Designing a minibinder against the fimbrial subunit ElfA

An exposed protein strand poses two chemical problems at once: its backbone needs hydrogen-bond partners, and its nonpolar side chains need shelter from water. This site on ElfA, the laminin-binding fimbrial subunit of Acinetobacter stercoris, offers such a strand beside a surface that mixes greasy, polar and charged groups. A binder must accommodate both. Every structure and verdict here comes from computation, and no affinity has been measured.

Target sequence: MRNIALFGLLLILINPLYAADGSITFKGKIIAQTCTINSGSRENINIDLPNVSEKTLKASGATPTTFVIHLTACTAGNKAKTYFEPGLTVDSTSGRLNNQATLNAARNVQVQILNNNNQPISITQQNQLNRDSQQISVDRLGNATMRYAAQYYANGASTEGMVATSVHYMVNYQ

Starting binder, 65 residues: SEITFSNLFIMIMEKIKEYKKKGYRNFKLEHNGKDLSDGRITSFFLKDKLKDGDEVTLTLTKKKA

A model of the two together, with the target as the first chain:
């Protein structure tokens, strides 16, 4: 909602469907995709971060915890990106992950996912795939490794404690 | 046109976000007249309900709150 108002206003003014009551329909037909996610049987990643301590808070954040998503049995030469789903664990305003720790949980702490350039991925941002995600090519053996990191984010007066979260994801495969 | 499941799911999520900004407050996702949207649009849920060759329709409507 920012002050790209000139460009946004032009898009609004050019779109006559804005003035009409009714509905808009999109249709799609599903085709097969051949690629295996080999980092587990689920397209869900559980992320456990080091406990938030006073030392960690004083050092201006924690070292990111790396994780990987492995693909196998893919078509060589194809491209892949990860799309992190805005589900129940995601703060819809910030696009960061909420702390799901149940015992001795750190308060006022969220988790942000970083791409391979250590830049944040906003899970709820429009065009996540083209703005924040990273593209990896499948090698000649049909394999790819996508590297990410998770880092806690302090929302003001954070308290010490445990940080744990999870996120569902999809591999966008072309 | 033909589309992979992952690309279809992402398109659905992006269209819902885009059109909410334009005042479309209700959406319905259907396959063969069966409503797949009950407030939970996740990839795991839809993978269980959809298969290759299925056609899916997303309808977005403007309704007064």
């Amino acid at each position: 909602m920012r002050n790209i108002a000139l460009f946004g206003l032009l898009l609004i003014l050019i779109n006559p469907l804005y003035a009409a009551d009714g509905s808009i329909t999109f249709k799609g037909k599903i085709i097969a995709q051949t690629c295996t996610i080999n980092s587990g049987s689920r397209e869900n990643i559980n992320i456990d971060l080091p406990n938030v301590s006073e030392k960690t808070l004083k050092a201006s954040g924690a070292t990111p915890t790396t994780f990987v998503i492995h693909l196998t049995a893919c078509t060589a030469g194809n491209k892949a990106k990860t799309y992190f789903e805005p589900g129940l664990t995601v703060d819809s305003t910030s696009g960061r992950l909420n702390n799901q720790a149940t015992l001795n949980a750190a308060r006022n702490v969220q988790v942000q996912i970083l791409n391979n350039n250590n830049q944040p991925i906003s899970i709820t941002q429009q065009n996540q795939l083209n703005r924040d995600s990273q593209q990896i090519s499948v090698d000649r053996l049909g394999n790819a490794t996508m590297r990410y990191a998770a880092q806690y984010y302090a929302n003001g007066a954070s308290t010490e404690g445990m940080v744990a979260t999870s996120v569902h994801y999809m591999v966008n495969y072309q | 046109s033909e589309i992979t499941f992952s690309n279809l799911f992402i398109m659905i999520m992006e269209k819902i976000k885009e059109y909410k900004k334009k005042g479309y407050r209700n959406f319905k996702l259907e396959h063969n007249g069966k409503d797949l949207s009950d407030g939970r649009i996740t990839s795991f849920f839809l993978k269980d309900k959809l298969k290759d060759g299925d056609e899916v329709t997303l309808t977005l409507t403007k309704k007064k709150a």

Initially, the binder's second strand pairs with target residues Gly22 to Ile30, and its N-terminal loop meets the backbone of target Lys29 and Ile31. Its first helix lies across target Tyr83, Glu85, Met170 and Asn172. Each mutant is built from the best design so far, the incumbent, and judged against it. Swaps always refer to binder residues.

1. With Ile3Tyr, predicted binding improves. This N-terminal loop position keeps its backbone hydrogen bonds to target Lys29 and Ile31, and the new ring settles against target Gly28. Glycine leaves the strand surface uncovered, so a broad, flat side chain plausibly fits well there. The gain comes even though binder Glu14 loses hydrogen bonds to target Gln126 and Asn127. The mutant becomes the incumbent.

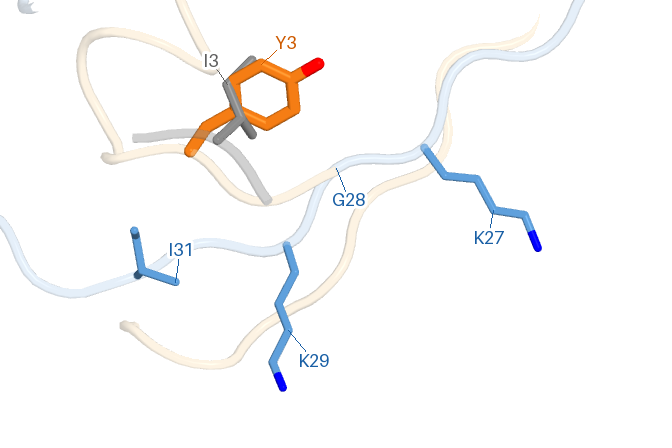
Ile3Tyr near target Lys27, Gly28, Lys29 and Ile31, with the old side chain gray, the new one orange and target residues blue. The close-ups each come from a single predicted structure, whose polar contacts are dashed; some don't hold up in repeat predictions, and the text doesn't count them.

2. Tyr3Val on the target: a probable large impairment. The model no longer places the binder with confidence, so there are no new contacts to read. Valine is short and branched, like the original isoleucine but smaller, and presumably cannot cover target Gly28 as the ring does. Tyr3 stays.

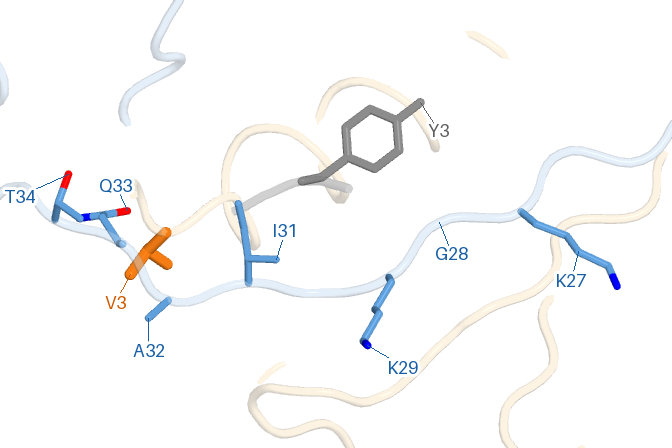
Tyr3Val, overlaid on the earlier pose, near target Lys27 to Thr34.

3. What Glu55Asp/Lys62Ala does to predicted binding is improve it greatly. Both positions lie on the binder's pairing strand. Glu55 only grazes target Gly28 and Lys29, whereas Asp55 forms a salt bridge with that lysine. Ala62 sheds a long, charged side chain but keeps the backbone bond to target Gly22. Binder Leu8 and Met11 also come to rest on target Phe26. Either swap could be responsible, and both are carried forward.

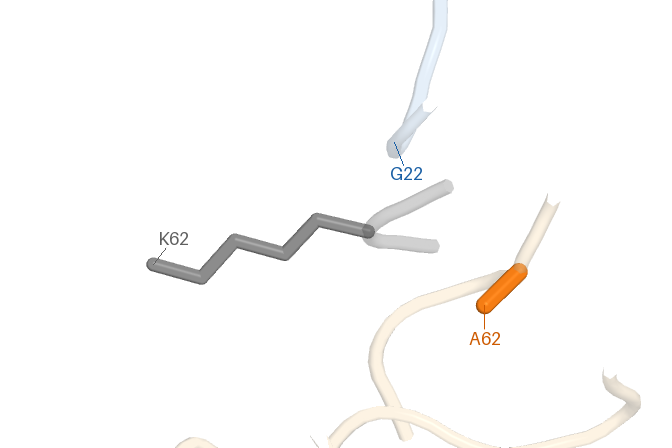
Lys62Ala beside target Gly22, with the old binder overlaid on the new pose.

4. In the Ile10Ala/Phe44Met mutant, modelled recognition of the target is far poorer. Ile10, on the first helix, nestles among target Tyr83, Leu129, Met170 and Asn172, while alanine scarcely reaches Leu129 and Asn172. On the second helix, position 44 trades contact with target His168 for Glu85. Emptying a largely nonpolar pocket is a likely cost, though the methionine may contribute. Neither swap is kept.

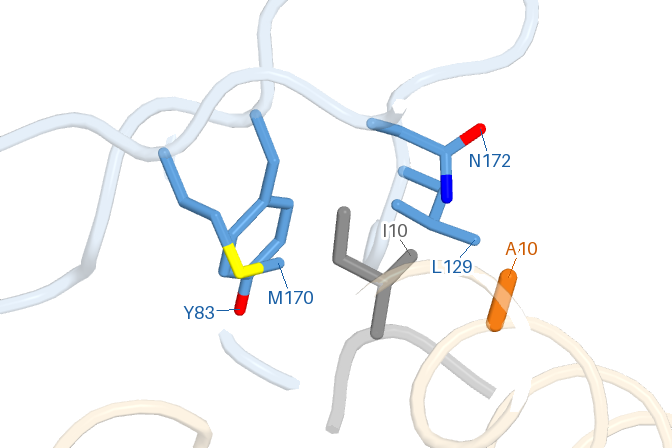
Ile10Ala among target Tyr83, Leu129, Met170 and Asn172.

5. The interaction made by the Ser6Asp mutant gains predicted strength over the incumbent. Ser6, early in the first helix, simply rests against target Met170. Aspartate keeps that contact, adds a salt bridge to target Arg42 and hydrogen-bonds to the backbone of target Val171. A short carboxylate seems well suited to a spot with both a positive charge and a backbone donor within reach. Asp6 joins the incumbent.

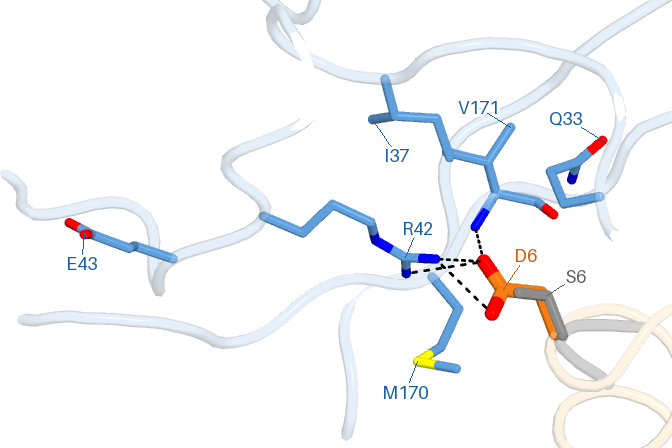
Ser6Asp with target Arg42, Glu43, Met170 and Val171 among the surrounding residues.

6. With the incumbent as the baseline, Leu50Ile/Asp55Glu raises expected affinity. Loop residue 50 lies against target Ile30 as either leucine or isoleucine. The Asp55 salt bridge is absent from the incumbent's model by this point, and the restored glutamate leans on target Lys29. That bridge therefore looks like a fragile explanation for mutant 3. Binder Tyr19 also shifts from target Ile24 toward Gly22 and Ser23. The credit cannot be divided, and both swaps are adopted.

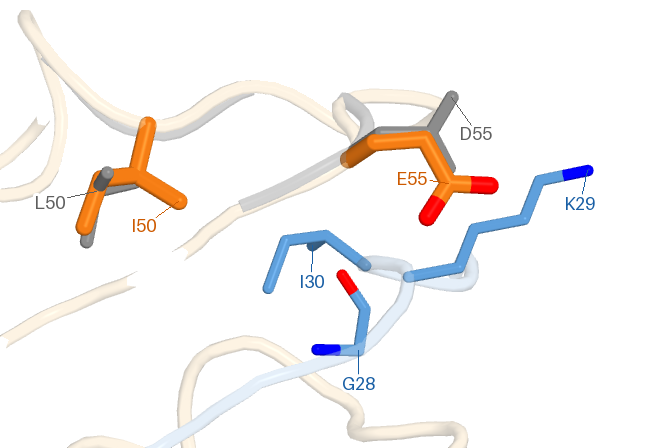
Leu50Ile and Asp55Glu beside target Gly28, Lys29 and Ile30.

7. With Arg40Lys, predicted binding holds steady. This loop residue only brushes target Leu88 in either form. Exchanging one long, positive side chain for another at the rim changes little, and the incumbent stands.

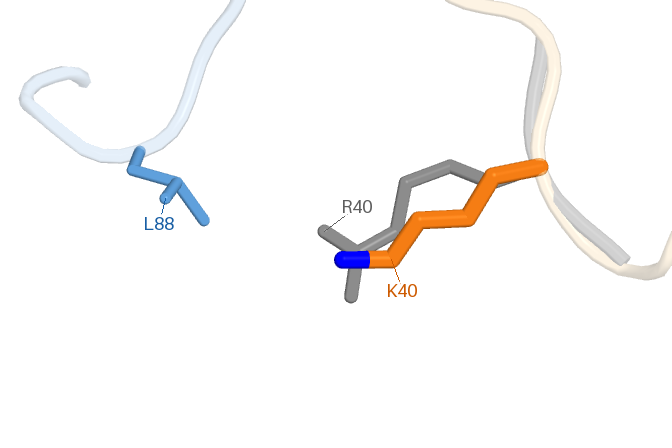
Arg40Lys near target Leu88.

8. Phe9Tyr/Ile10Thr on the target: a probable impairment. Tyr9 keeps the first helix against target Glu85 and Met170 and adds a hydrogen bond to Glu85. Thr10 still touches target Tyr83 and Leu129, but gives up Met170 and hydrogen-bonds to Asn172, while binder Asn7 loses its own bond to that residue. New hydrogen bonds must repay the cost of stripping water from their partners, and here they may not offset the lost nonpolar packing. Both swaps are dropped.

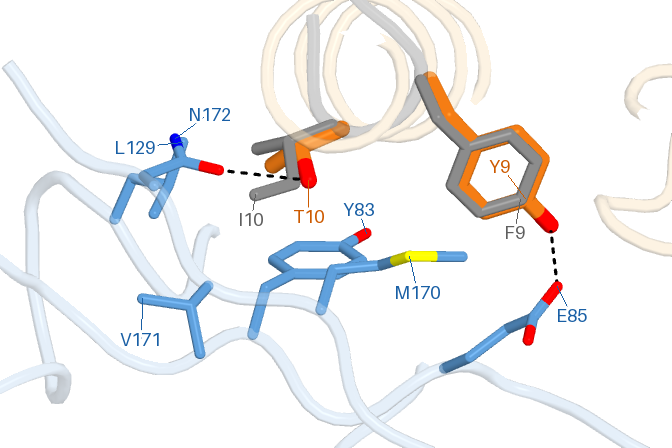
Phe9Tyr and Ile10Thr among target Tyr83, Glu85, Leu129, Met170, Val171 and Asn172.

9. What Tyr19Asn/Ala62Thr does to predicted binding is reduce it. Tyr19, late in the first helix, covers target Gly22 and hydrogen-bonds to the backbone of target Ser23, whereas the shorter asparagine finds no lasting partner. Thr62 retains the backbone bond to Gly22 but not alanine's close packing, and binder Tyr24 loses contact with target Asp21 and Gly22. Either swap may loosen this end of the interface, and neither is retained.

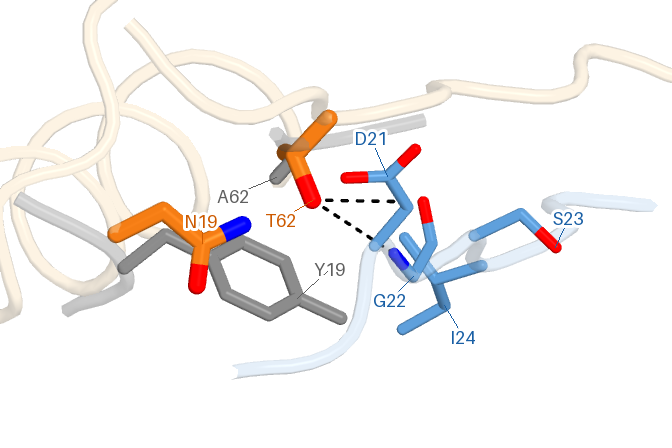
Tyr19Asn and Ala62Thr along target Asp21, Gly22, Ser23 and Ile24.

10. In the Asp6Val/Val56Tyr mutant, modelled recognition is far poorer. Val6 touches target Tyr83, Met170 and Asn172 but cannot make aspartate's bonds to Arg42 and Val171. On the pairing strand, Val56 packs against target Ile30, while Tyr56 spreads from Phe26 to Ile30. Binder Tyr3 meanwhile loses its contact with target Gly28, perhaps crowded out by the new ring. Broader contact apparently fails to replace interactions associated with earlier gains. The incumbent stays.

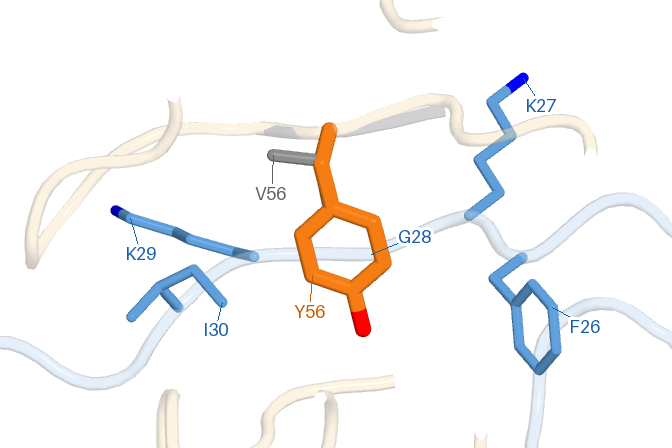
Val56Tyr along target Phe26 to Ile30, with the old binder overlaid on the new pose.

11. The interaction made by the Glu2Val/Leu60Gln mutant loses much of its predicted strength, and no reliable pose emerges. In the incumbent, Glu2 lies against target Ile31, and Leu60 both pairs with the backbone of target Ile24 and packs on its side chain. A polar amide in that greasy contact is a plausible culprit, but the swaps are not separated. Both are discarded.

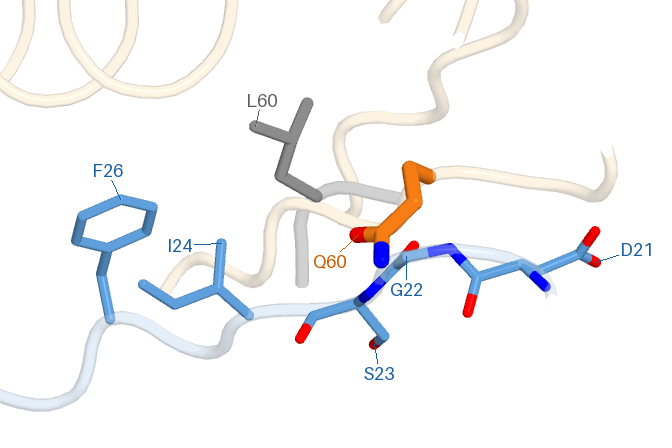
Leu60Gln, overlaid on the earlier pose, near target Asp21, Gly22, Ser23, Ile24 and Phe26.

12. With the incumbent as the baseline, Tyr24Phe/Lys64Ser leaves expected affinity about level. Lacking the hydroxyl, loop residue 24 loses its hydrogen bond to the backbone of target Ala20. It also leaves Gly22 but stays against Asp21. Residue 64, in the binder's tail, only skims target Ala19 before and after. These peripheral contacts seem to matter little, and the incumbent is unchanged.

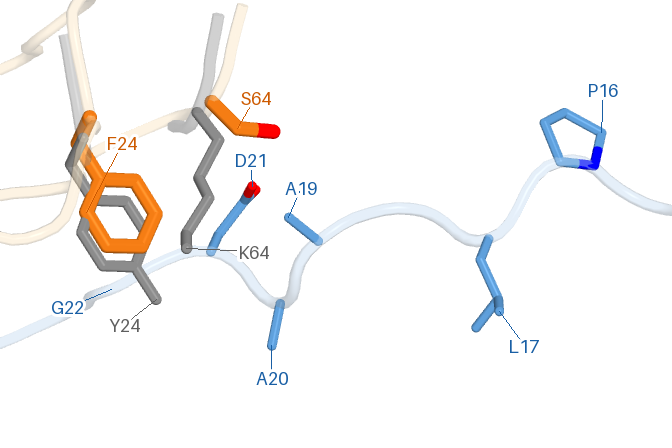
Tyr24Phe and Lys64Ser near target Ala19, Ala20, Asp21 and Gly22.

13. With Leu8Ile/Ala62Gly, predicted binding weakens sharply, and the binder's placement becomes uncertain. In the incumbent, Leu8 packs on target Phe26 and Ala62 on target Gly22. Isoleucine branches closer to the helix backbone and may meet the ring poorly, while glycine removes a methyl group and makes the strand more flexible. Without a trustworthy pose, both explanations are conjecture. Neither swap is kept.

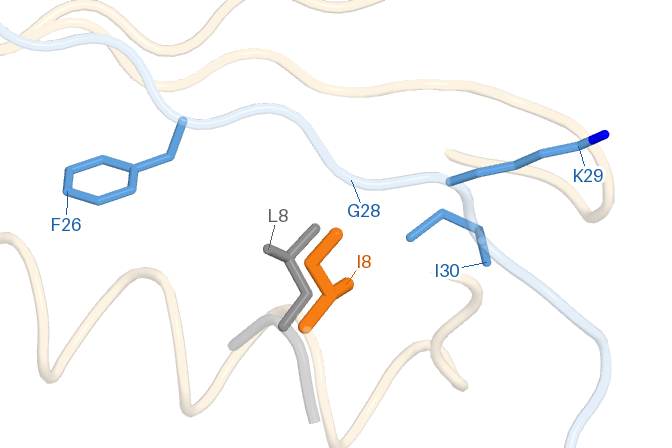
Leu8Ile near target Phe26, Gly28, Lys29 and Ile30.

14. Thr4Glu/Ile10Asn on the target: a probable large impairment, with no dependable model of the complex. Thr4, in the N-terminal loop, makes only glancing contact with target Ile31 to Gln33, whereas Ile10 fills the pocket by target Tyr83 and Leu129. Suspicion falls on the polar asparagine, in line with mutants 4 and 8, although position 10 never changes alone. The incumbent holds.

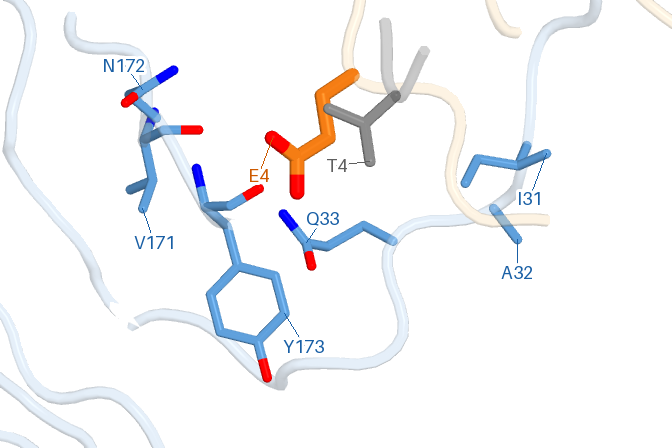
Thr4Glu, overlaid on the earlier pose, near target Ile31 to Gln33 and Val171 to Tyr173.

15. What Tyr24His does to predicted binding is essentially nothing. Histidine preserves the hydrogen bond to the backbone of target Ala20 but gives up packing on Asp21 and Gly22. Together with mutant 12, this suggests that neither interaction is critical. Tyr24 remains.

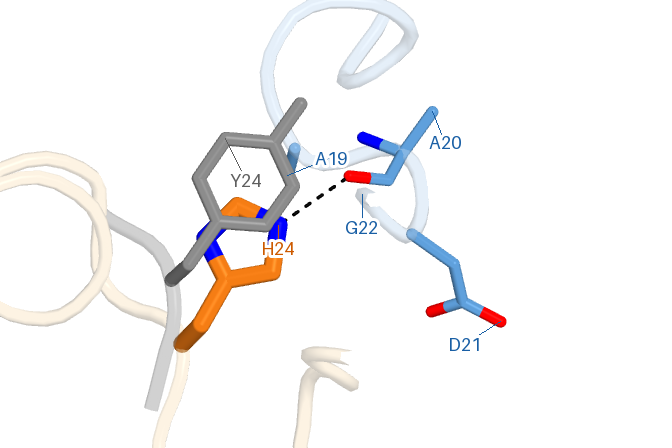
Tyr24His beside target Ala19, Ala20, Asp21 and Gly22.

16. In the Lys21Thr mutant, modelled recognition is intact. Lys21, at the end of the first helix, has no stable target partner, and threonine barely reaches target Gln126. The charge here appears dispensable, but removing it brings no clear gain, so the swap is not adopted.

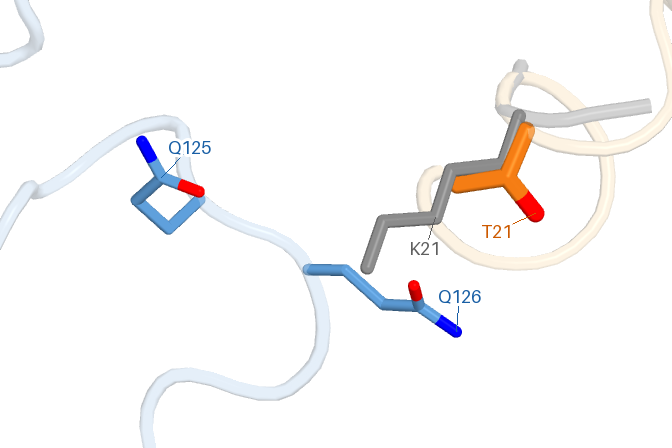
Lys21Thr near target Gln125 and Gln126.

17. The interaction made by the Leu8Gly/Glu55Asp mutant loses predicted strength against the incumbent. Gly8 abandons leucine's contact with target Phe26, and Asp55 draws back from target Lys29 without forming a salt bridge. Lost packing and glycine's poor helix propensity could both contribute, as could the shorter acid. The contacts do not explain why this setback is milder than that of mutant 13. Both swaps are rejected.

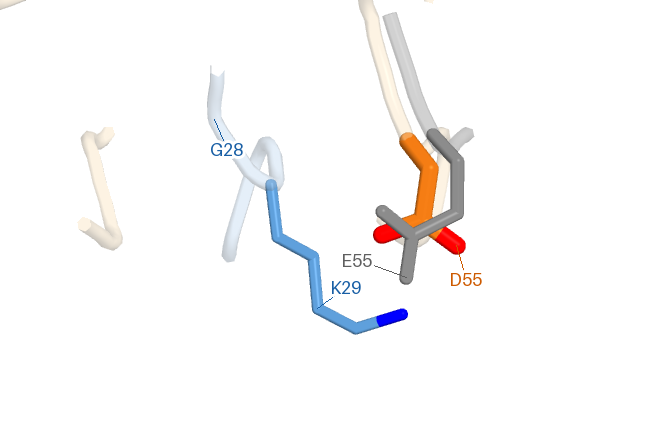
Glu55Asp beside target Gly28 and Lys29.

The best design overall is mutant 6, which carries Ile3Tyr/Ser6Asp/Leu50Ile/Lys62Ala, with position 55 back at its original glutamate. Its interface is modelled with confidence, and it is predicted to bind far better than the starting design.

Final binder: SEYTFDNLFIMIMEKIKEYKKKGYRNFKLEHNGKDLSDGRITSFFLKDKIKDGDEVTLTLTAKKA

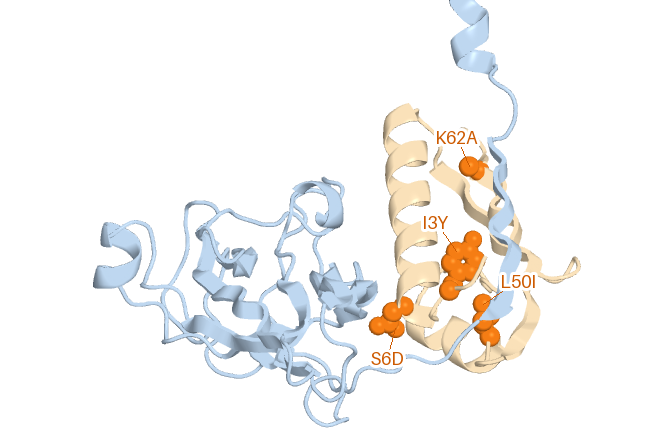
The whole final complex, with the target pale blue, the binder pale orange and side chains that differ from the start as orange spheres.

The predictions favor a binder that pairs its backbone with target Gly22 to Ile30 and covers that strand's nonpolar face. The clearest side-chain preferences, each supported by a single swap, are an aromatic ring at binder position 3, over target Gly28, and aspartate at position 6, reaching target Arg42 and Val171.

Paired swaps give less certain support to isoleucine at binder position 10, between target Tyr83, Leu129 and Met170. They likewise favor leucine at 8 against target Phe26, leucine at 60 against target Ile24, and compact nonpolar residues at 50 and 56 against target Ile30. Near target Gly22, the favored binder residues are Tyr19 and Ala62. Binder positions 21, 24, 40 and 64 tolerate the changes tried.

The models argue against valine at binder position 3 and, more tentatively, against small or polar residues at 10, glycine at 8 or 62, a polar residue at 60 and a bulky ring at 56. They also caution against trading well-fitted nonpolar packing for an extra hydrogen bond.